Reshaping a minibinder against a SocA family protein

An aspartate sits on a helix in the middle of this site, flanked by a serine, a tyrosine and a histidine, with a lysine-rich stretch farther along the chain. It belongs to our target, a SocA family protein from Weeksellaceae, and the binder is a three-helix miniprotein of 67 residues. Every structure and binding outcome here comes from computation, not experiment.

Target sequence: MKADKLLLTKYILYKFSVWYEESYGNSESNDLSVLKSLKLIFLLATVNSDKPNENLLDIGFKFVAMPYGPVETEIYDSYREKTITDIIDTNGINSSFLKSINYDEVLSHLSGEKKIIDNSLSILKSKNYYLILKSASYLVDLTHMFNSWKQNYKKALILGKYSFDIPNDDIKKDILYYSL

Starting binder: MDEVTDAEEKAMADARFRFFVAAQPSDATLRRKIRAHLAEMPGLPDSPYVRYLRERLQARLDELDGQ

Predicted structure:
Amino acid sequence: MKADKLLLTKYILYKFSVWYEESYGNSESNDLSVLKSLKLIFLLATVNSDKPNENLLDIGFKFVAMPYGPVETEIYDSYREKTITDIIDTNGINSSFLKSINYDEVLSHLSGEKKIIDNSLSILKSKNYYLILKSASYLVDLTHMFNSWKQNYKKALILGKYSFDIPNDDIKKDILYYSL
Amino acid sequence: MDEVTDAEEKAMADARFRFFVAAQPSDATLRRKIRAHLAEMPGLPDSPYVRYLRERLQARLDELDGQ
Repeated sequence: MKADKLLLTKYILYKFSVWYEESYGNSESNDLSVLKSLKLIFLLATVNSDKPNENLLDIGFKFVAMPYGPVETEIYDSYREKTITDIIDTNGINSSFLKSINYDEVLSHLSGEKKIIDNSLSILKSKNYYLILKSASYLVDLTHMFNSWKQNYKKALILGKYSFDIPNDDIKKDILYYSL
Repeated sequence: MDEVTDAEEKAMADARFRFFVAAQPSDATLRRKIRAHLAEMPGLPDSPYVRYLRERLQARLDELDGQ
């Protein structure tokens, strides 16, 4: 995973942990598993996806259609290769480590990208504030509603493959089911 | 791009159901997981996928409960 994308990924996961704490009221633990975090990253990337340079797709987040929904490729590969175990592993995200980082300092060269993340998160929260408390299993089924996943997972099945790339243009055309 | 048909949504729900069942180590765990998932599903948008999946999960739960 590229160094700048890793910093942005740390920031996103940090913001998920803060959102969970705000919603649940417990700072000691959360249920932010790998599966749940990957689904939330996809849902975050759909925000303003049709607005150039105002979304995560345009700052390097890229997805594949897998059986358990859309998956960010570099984050998933890094997780499987165990190169990011300090921020996420089989026990979920490392909230205490993520909270220890000075993001104003480490993202000073990525201020535009940080602003995109902050704005996308604000919009997602305004559409469905309690999304952060949904189970991983619920979020899988929510992401299965998205045509970008359906169309490209269908291609995977036709070709006998486990996964298939999700073109950014497909995501940009999605109906955004999280605002229900 | 071709639109996903109702039959294809049913097939995706059937595949999801098979993965859901296969992931559980016991019938006791499966029963608990189905009940928890069914309790959350009213929050999902209405669609053929969700309707088919709910029906499959409910039928399996009824079977486990001895219905």

That aspartate is target D141, and binder residues R16, H37, L44 and Y49 gather around it. Each step makes one or more substitutions in the best design so far and is compared with it.

We begin with F20E and Y49E. Binder F20, in helix 1, only grazes target S137, while Y49, in helix 3, hydrogen-bonds to and rests against target D141 and H144. Honestly, this mutant looks like a big step backward in the prediction, and we keep the starting design. No reliable bound arrangement emerges. New negative charges near D141 may be repelled, though we cannot separate the two substitutions.

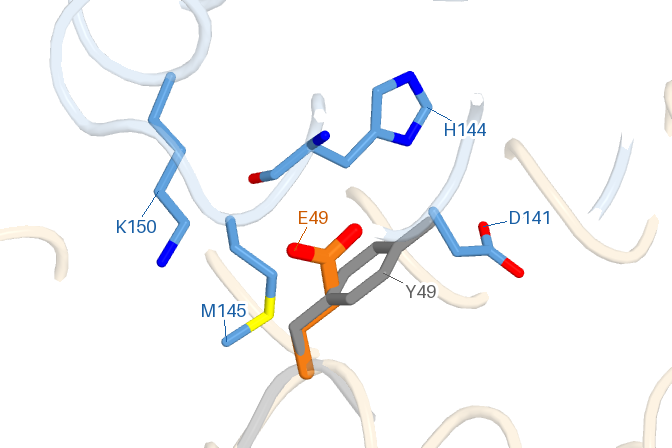
Y49E laid onto the earlier design's pose near target D141, H144, M145 and K150, with the old side chain gray, the new one orange and target residues blue. The close-ups each come from a single predicted structure, whose polar contacts are dashed; only those that persist from model to model count as bonds in the text.

Next comes E40M in helix 2. The glutamate hydrogen-bonds to the side chain and backbone of target S135 and leans on Y138. E40M is a predicted loss for binding and is dropped. Methionine touches both residues but makes no hydrogen bonds, suggesting that this spot needs a polar partner.

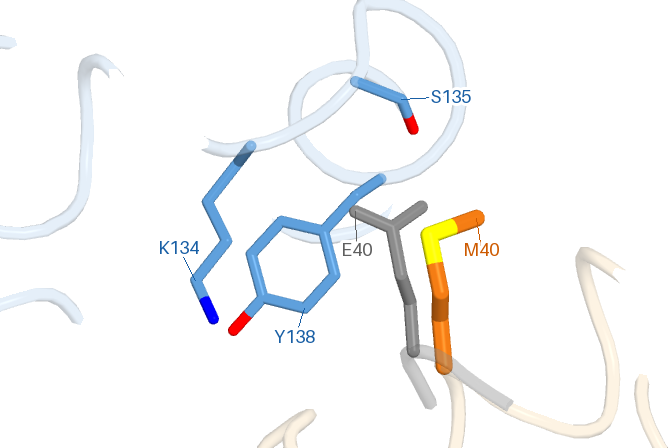
E40M beside target K134, S135 and Y138.

Now pair R16M with F19Y in helix 1. R16 forms a salt bridge with target D141, hydrogen-bonds to S137 and touches V140, while F19 lies against the target loop at P67 and Y68. Here's the takeaway: predicted binding deteriorates sharply, so neither stays. M16 contacts Y68, V140 and H144 without any polar bonds, and binder H37 loses its hydrogen bond to S137. Y19 keeps the loop contacts and adds a backbone hydrogen bond with Y68. The broken polar network is a plausible cause, but neither substitution is tested alone.

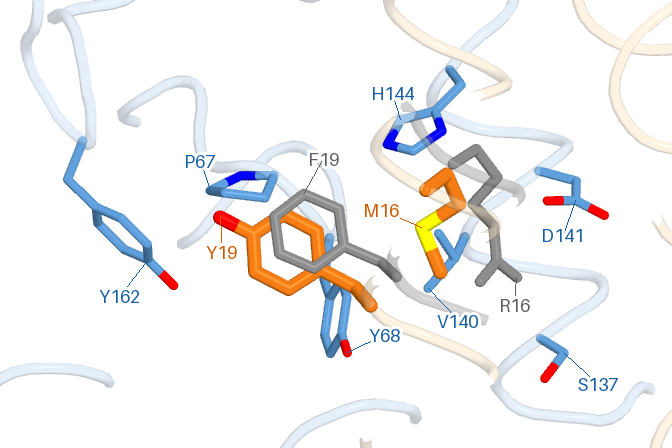
R16M and F19Y among target P67, Y68, S137, V140, D141 and H144.

The next step combines E8G and R16K. In helix 1, E8 lies along target K154 and pairs with its charge, while R16 bridges S137 and D141. Against the best design so far, the pair is predicted to make a much poorer binder and is discarded. K16 reproduces the arginine's contacts, but G8 has no lasting contact, and binder M1 leaves Q151. Glycine's missing charge and weak helix propensity could explain this, although lysine may also be an imperfect stand-in.

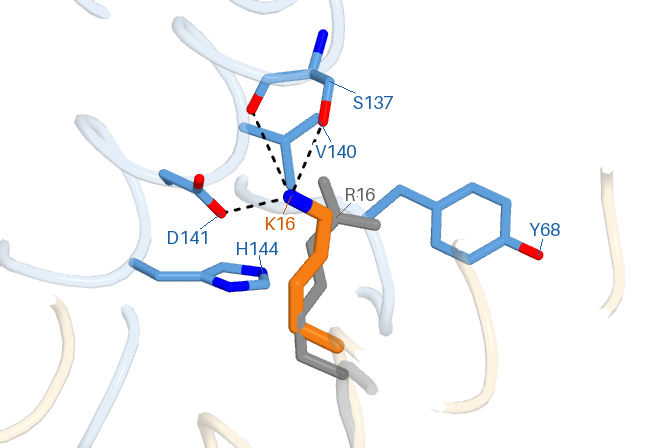
R16K near target Y68, S137, V140, D141 and H144.

We return to the phenylalanine against target P67 and Y68 with F19L. Honestly, the modelled mutant looks like an improvement, and it becomes the best design so far. Leucine touches only Y68, and binder P45 loses contact with Y177. The contacts do not explain the gain; perhaps a smaller, helix-friendly side chain settles more easily beside the loop.

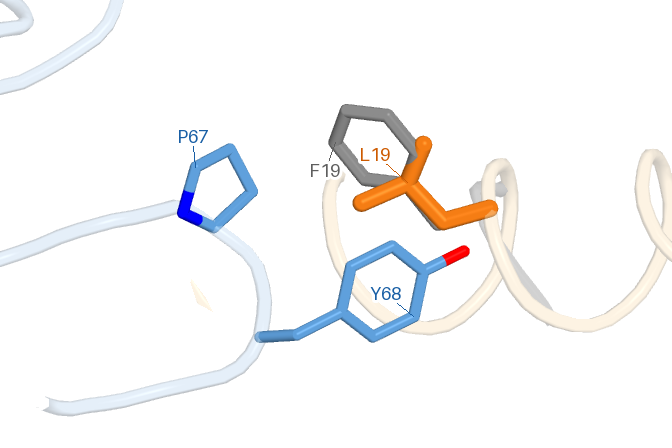
F19L beside target P67 and Y68.

Y52A removes a helix 3 ring that has no persistent contact with the target. It is predicted to be binding-neutral and is not carried forward. Alanine is equally out of reach, and although binder E9 picks up packing against K150, the ring seems to matter little to the interface.

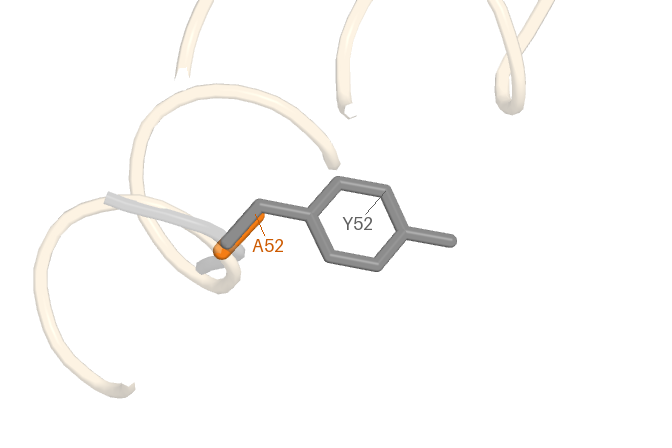
Y52A, with no target residue close enough to draw.

L44F alters the binder loop after helix 2, where leucine nestles against target Y138, D141 and L142. The takeaway is that computed binding deteriorates badly, so leucine stays. Phenylalanine trades L142 for L180, and the backbone hydrogen bonds linking binder E40 to S135 and binder G43 to Y138 disappear. The ring is probably too bulky, shifting its neighbors off their partners.

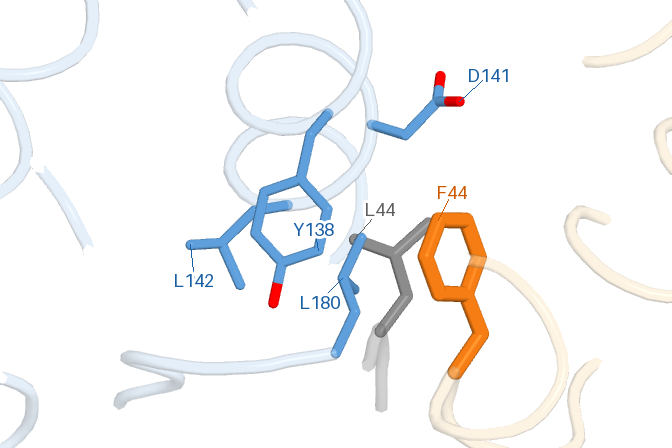
L44F among target Y138, D141, L142 and L180.

S26T and T29A change the loop before helix 2 and that helix itself, at positions with no stable target contact. They are predicted to leave binding essentially unchanged, and we keep neither. Both new residues remain off the interface, which likely explains the indifference, even though binder M12 loses contact with W149.

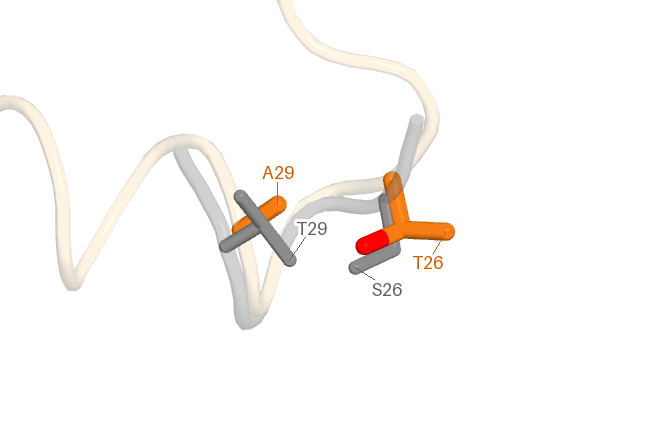
S26T and T29A, with no target residue close enough to draw.

Back in helix 1, we try E9L with K10V. E9 makes a salt bridge to target K150, while binder K10 has no regular partner on the target. This mutant looks like a step forward in the model, and both substitutions join F19L in the best design so far. L9 lies against K150 and V10 stays clear of the target; binder V4 gains contact with K154 as M12 leaves K150. Lysine's long hydrocarbon stem can suit a leucine, and an exposed salt bridge is often worth little, but the credit belongs to the pair.

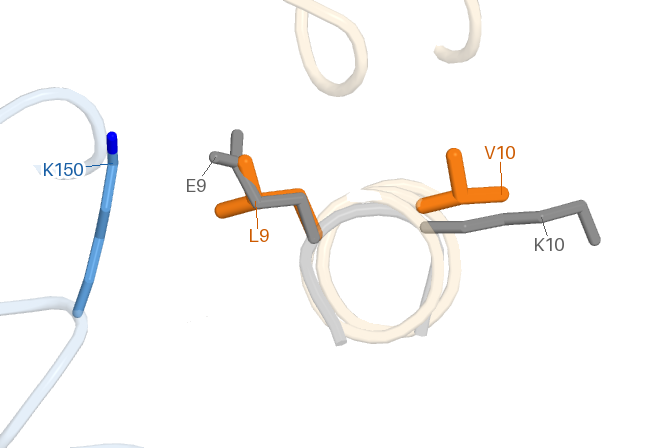
E9L and K10V, shown with target K150.

D2F replaces an aspartate near the binder's N terminus that now forms a salt bridge with target K155. The substitution is neutral for predicted binding, so D2 remains. Phenylalanine spreads across Q151, K154, K155 and I158, and that packing may simply offset the lost charge pair.

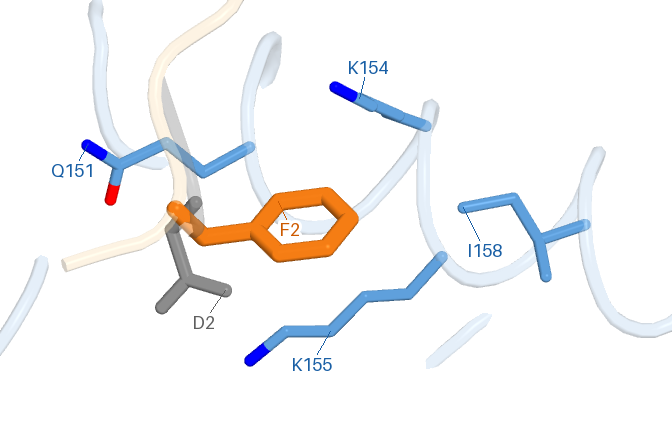
D2F beside target Q151, K154, K155 and I158.

With Y49N we revisit the tyrosine, which hydrogen-bonds to target D141 and H144 and now rests against M145 as well as those two. Here's the takeaway: modelled binding falls steeply, and the variant is set aside. Asparagine merely brushes H144. Binder R16 and H37 each lose a hydrogen bond to S137, despite new contacts for M12 and R16 elsewhere. Polarity seems insufficient without the tyrosine's reach and flat face.

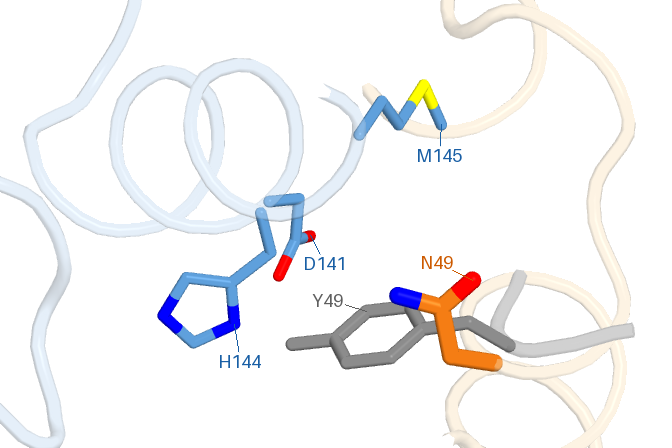
Y49N near target D141, H144 and M145.

Then come M12I and Y49T together. M12, in helix 1, sits against target W149 and K154, and Y49 spans D141, H144 and M145. Against the best design so far, we get a far poorer predicted binder and keep neither substitution. I12 touches Y153 instead, and T49 scarcely reaches D141. The binder's N terminus rearranges, while L9 and L19 lose their target contacts. Threonine's hydroxyl probably sits too near the backbone to replace tyrosine's, though M12I may contribute.

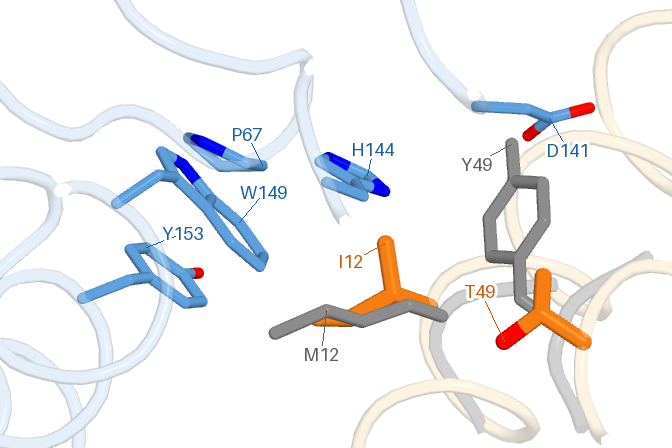
M12I and Y49T, with the old binder laid onto the new pose, near target P67, D141, H144, W149 and Y153.

Y49L puts a purely hydrophobic side chain in place of the ring that lies on target D141, H144 and M145. Honestly, the prediction looks like a major setback, and tyrosine stays. The model finds no dependable placement for the binder. Leucine cannot hydrogen-bond to D141 or H144, so hydrophobic packing alone appears inadequate.

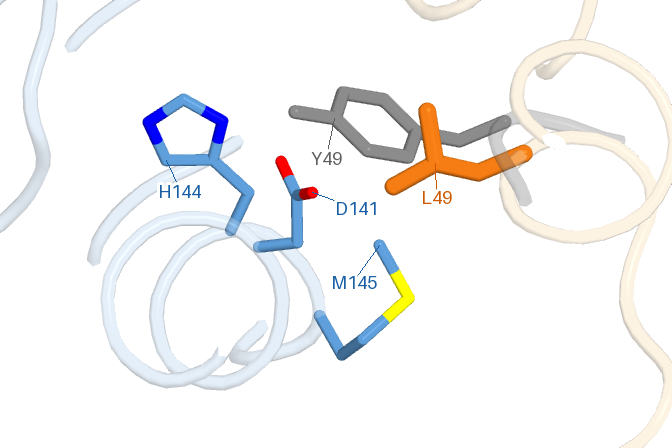
Y49L laid onto the earlier design's pose, near target D141, H144 and M145.

L53V shortens a helix 3 residue that only skims target D141. It is a large predicted loss for binding and is left behind. Valine skims D141 too, but binder R16 and H37 each lose a hydrogen bond to S137, while M12 gains contact with Y153 and L157. The effect is probably indirect: leucine may brace the binder's helices in a way that a shorter, beta-branched residue cannot.

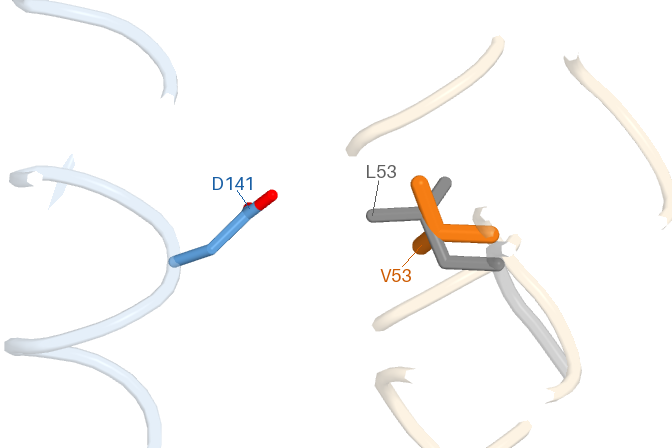
L53V near target D141.

H37Q is now combined with Y49W. H37, in helix 2, hydrogen-bonds to target S137 and D141, and Y49 to D141 and H144. The takeaway is a severe drop in computed binding, so both original residues stay. No trustworthy complex is predicted. Tryptophan is larger and lacks the hydroxyl, and glutamine is more flexible than histidine; either could upset the arrangement around D141.

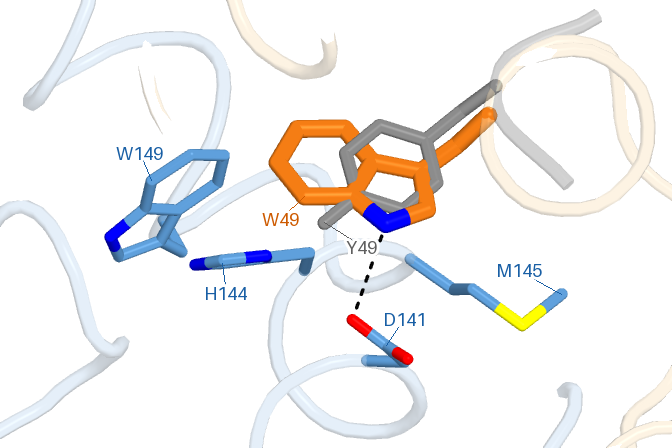
Y49W near target D141, H144, M145 and W149.

The best design overall carries E9L, K10V and F19L. It is predicted to bind far better than the start, with a confidently modelled interface.

Final binder: MDEVTDAELVAMADARFRLFVAAQPSDATLRRKIRAHLAEMPGLPDSPYVRYLRERLQARLDELDGQ

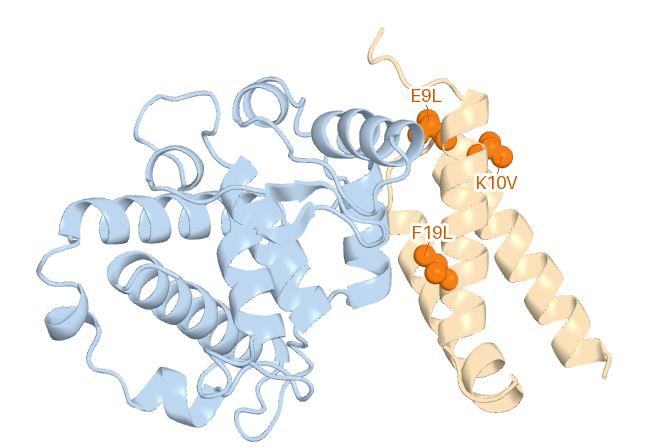
The final complex, with the target pale blue, the binder pale orange and side chains that differ from the start as orange spheres.

For this target, the predictions favor a precise polar network around D141 and S137. Keep binder Y49 for its combination of ring and hydroxyl, since every variant replacing it fares much worse, and keep a hydrogen-bonding E40 facing target S135. R16 and H37 complete the network, with E8 and M12 meeting target K154, although these four are changed only alongside other substitutions.

Around that center, the predictions favor moderately sized hydrophobic side chains: leucine at binder position 19 against target Y68, at 44 against Y138 and L142, at 53 as a likely brace, and at 9 against K150, paired with V10. Binder positions 2, 26, 29 and 52 appear tolerant of the substitutions tried. Avoid extra bulk at 44, a shorter branched residue at 53, and trading the central hydrogen bonds for hydrophobic contact.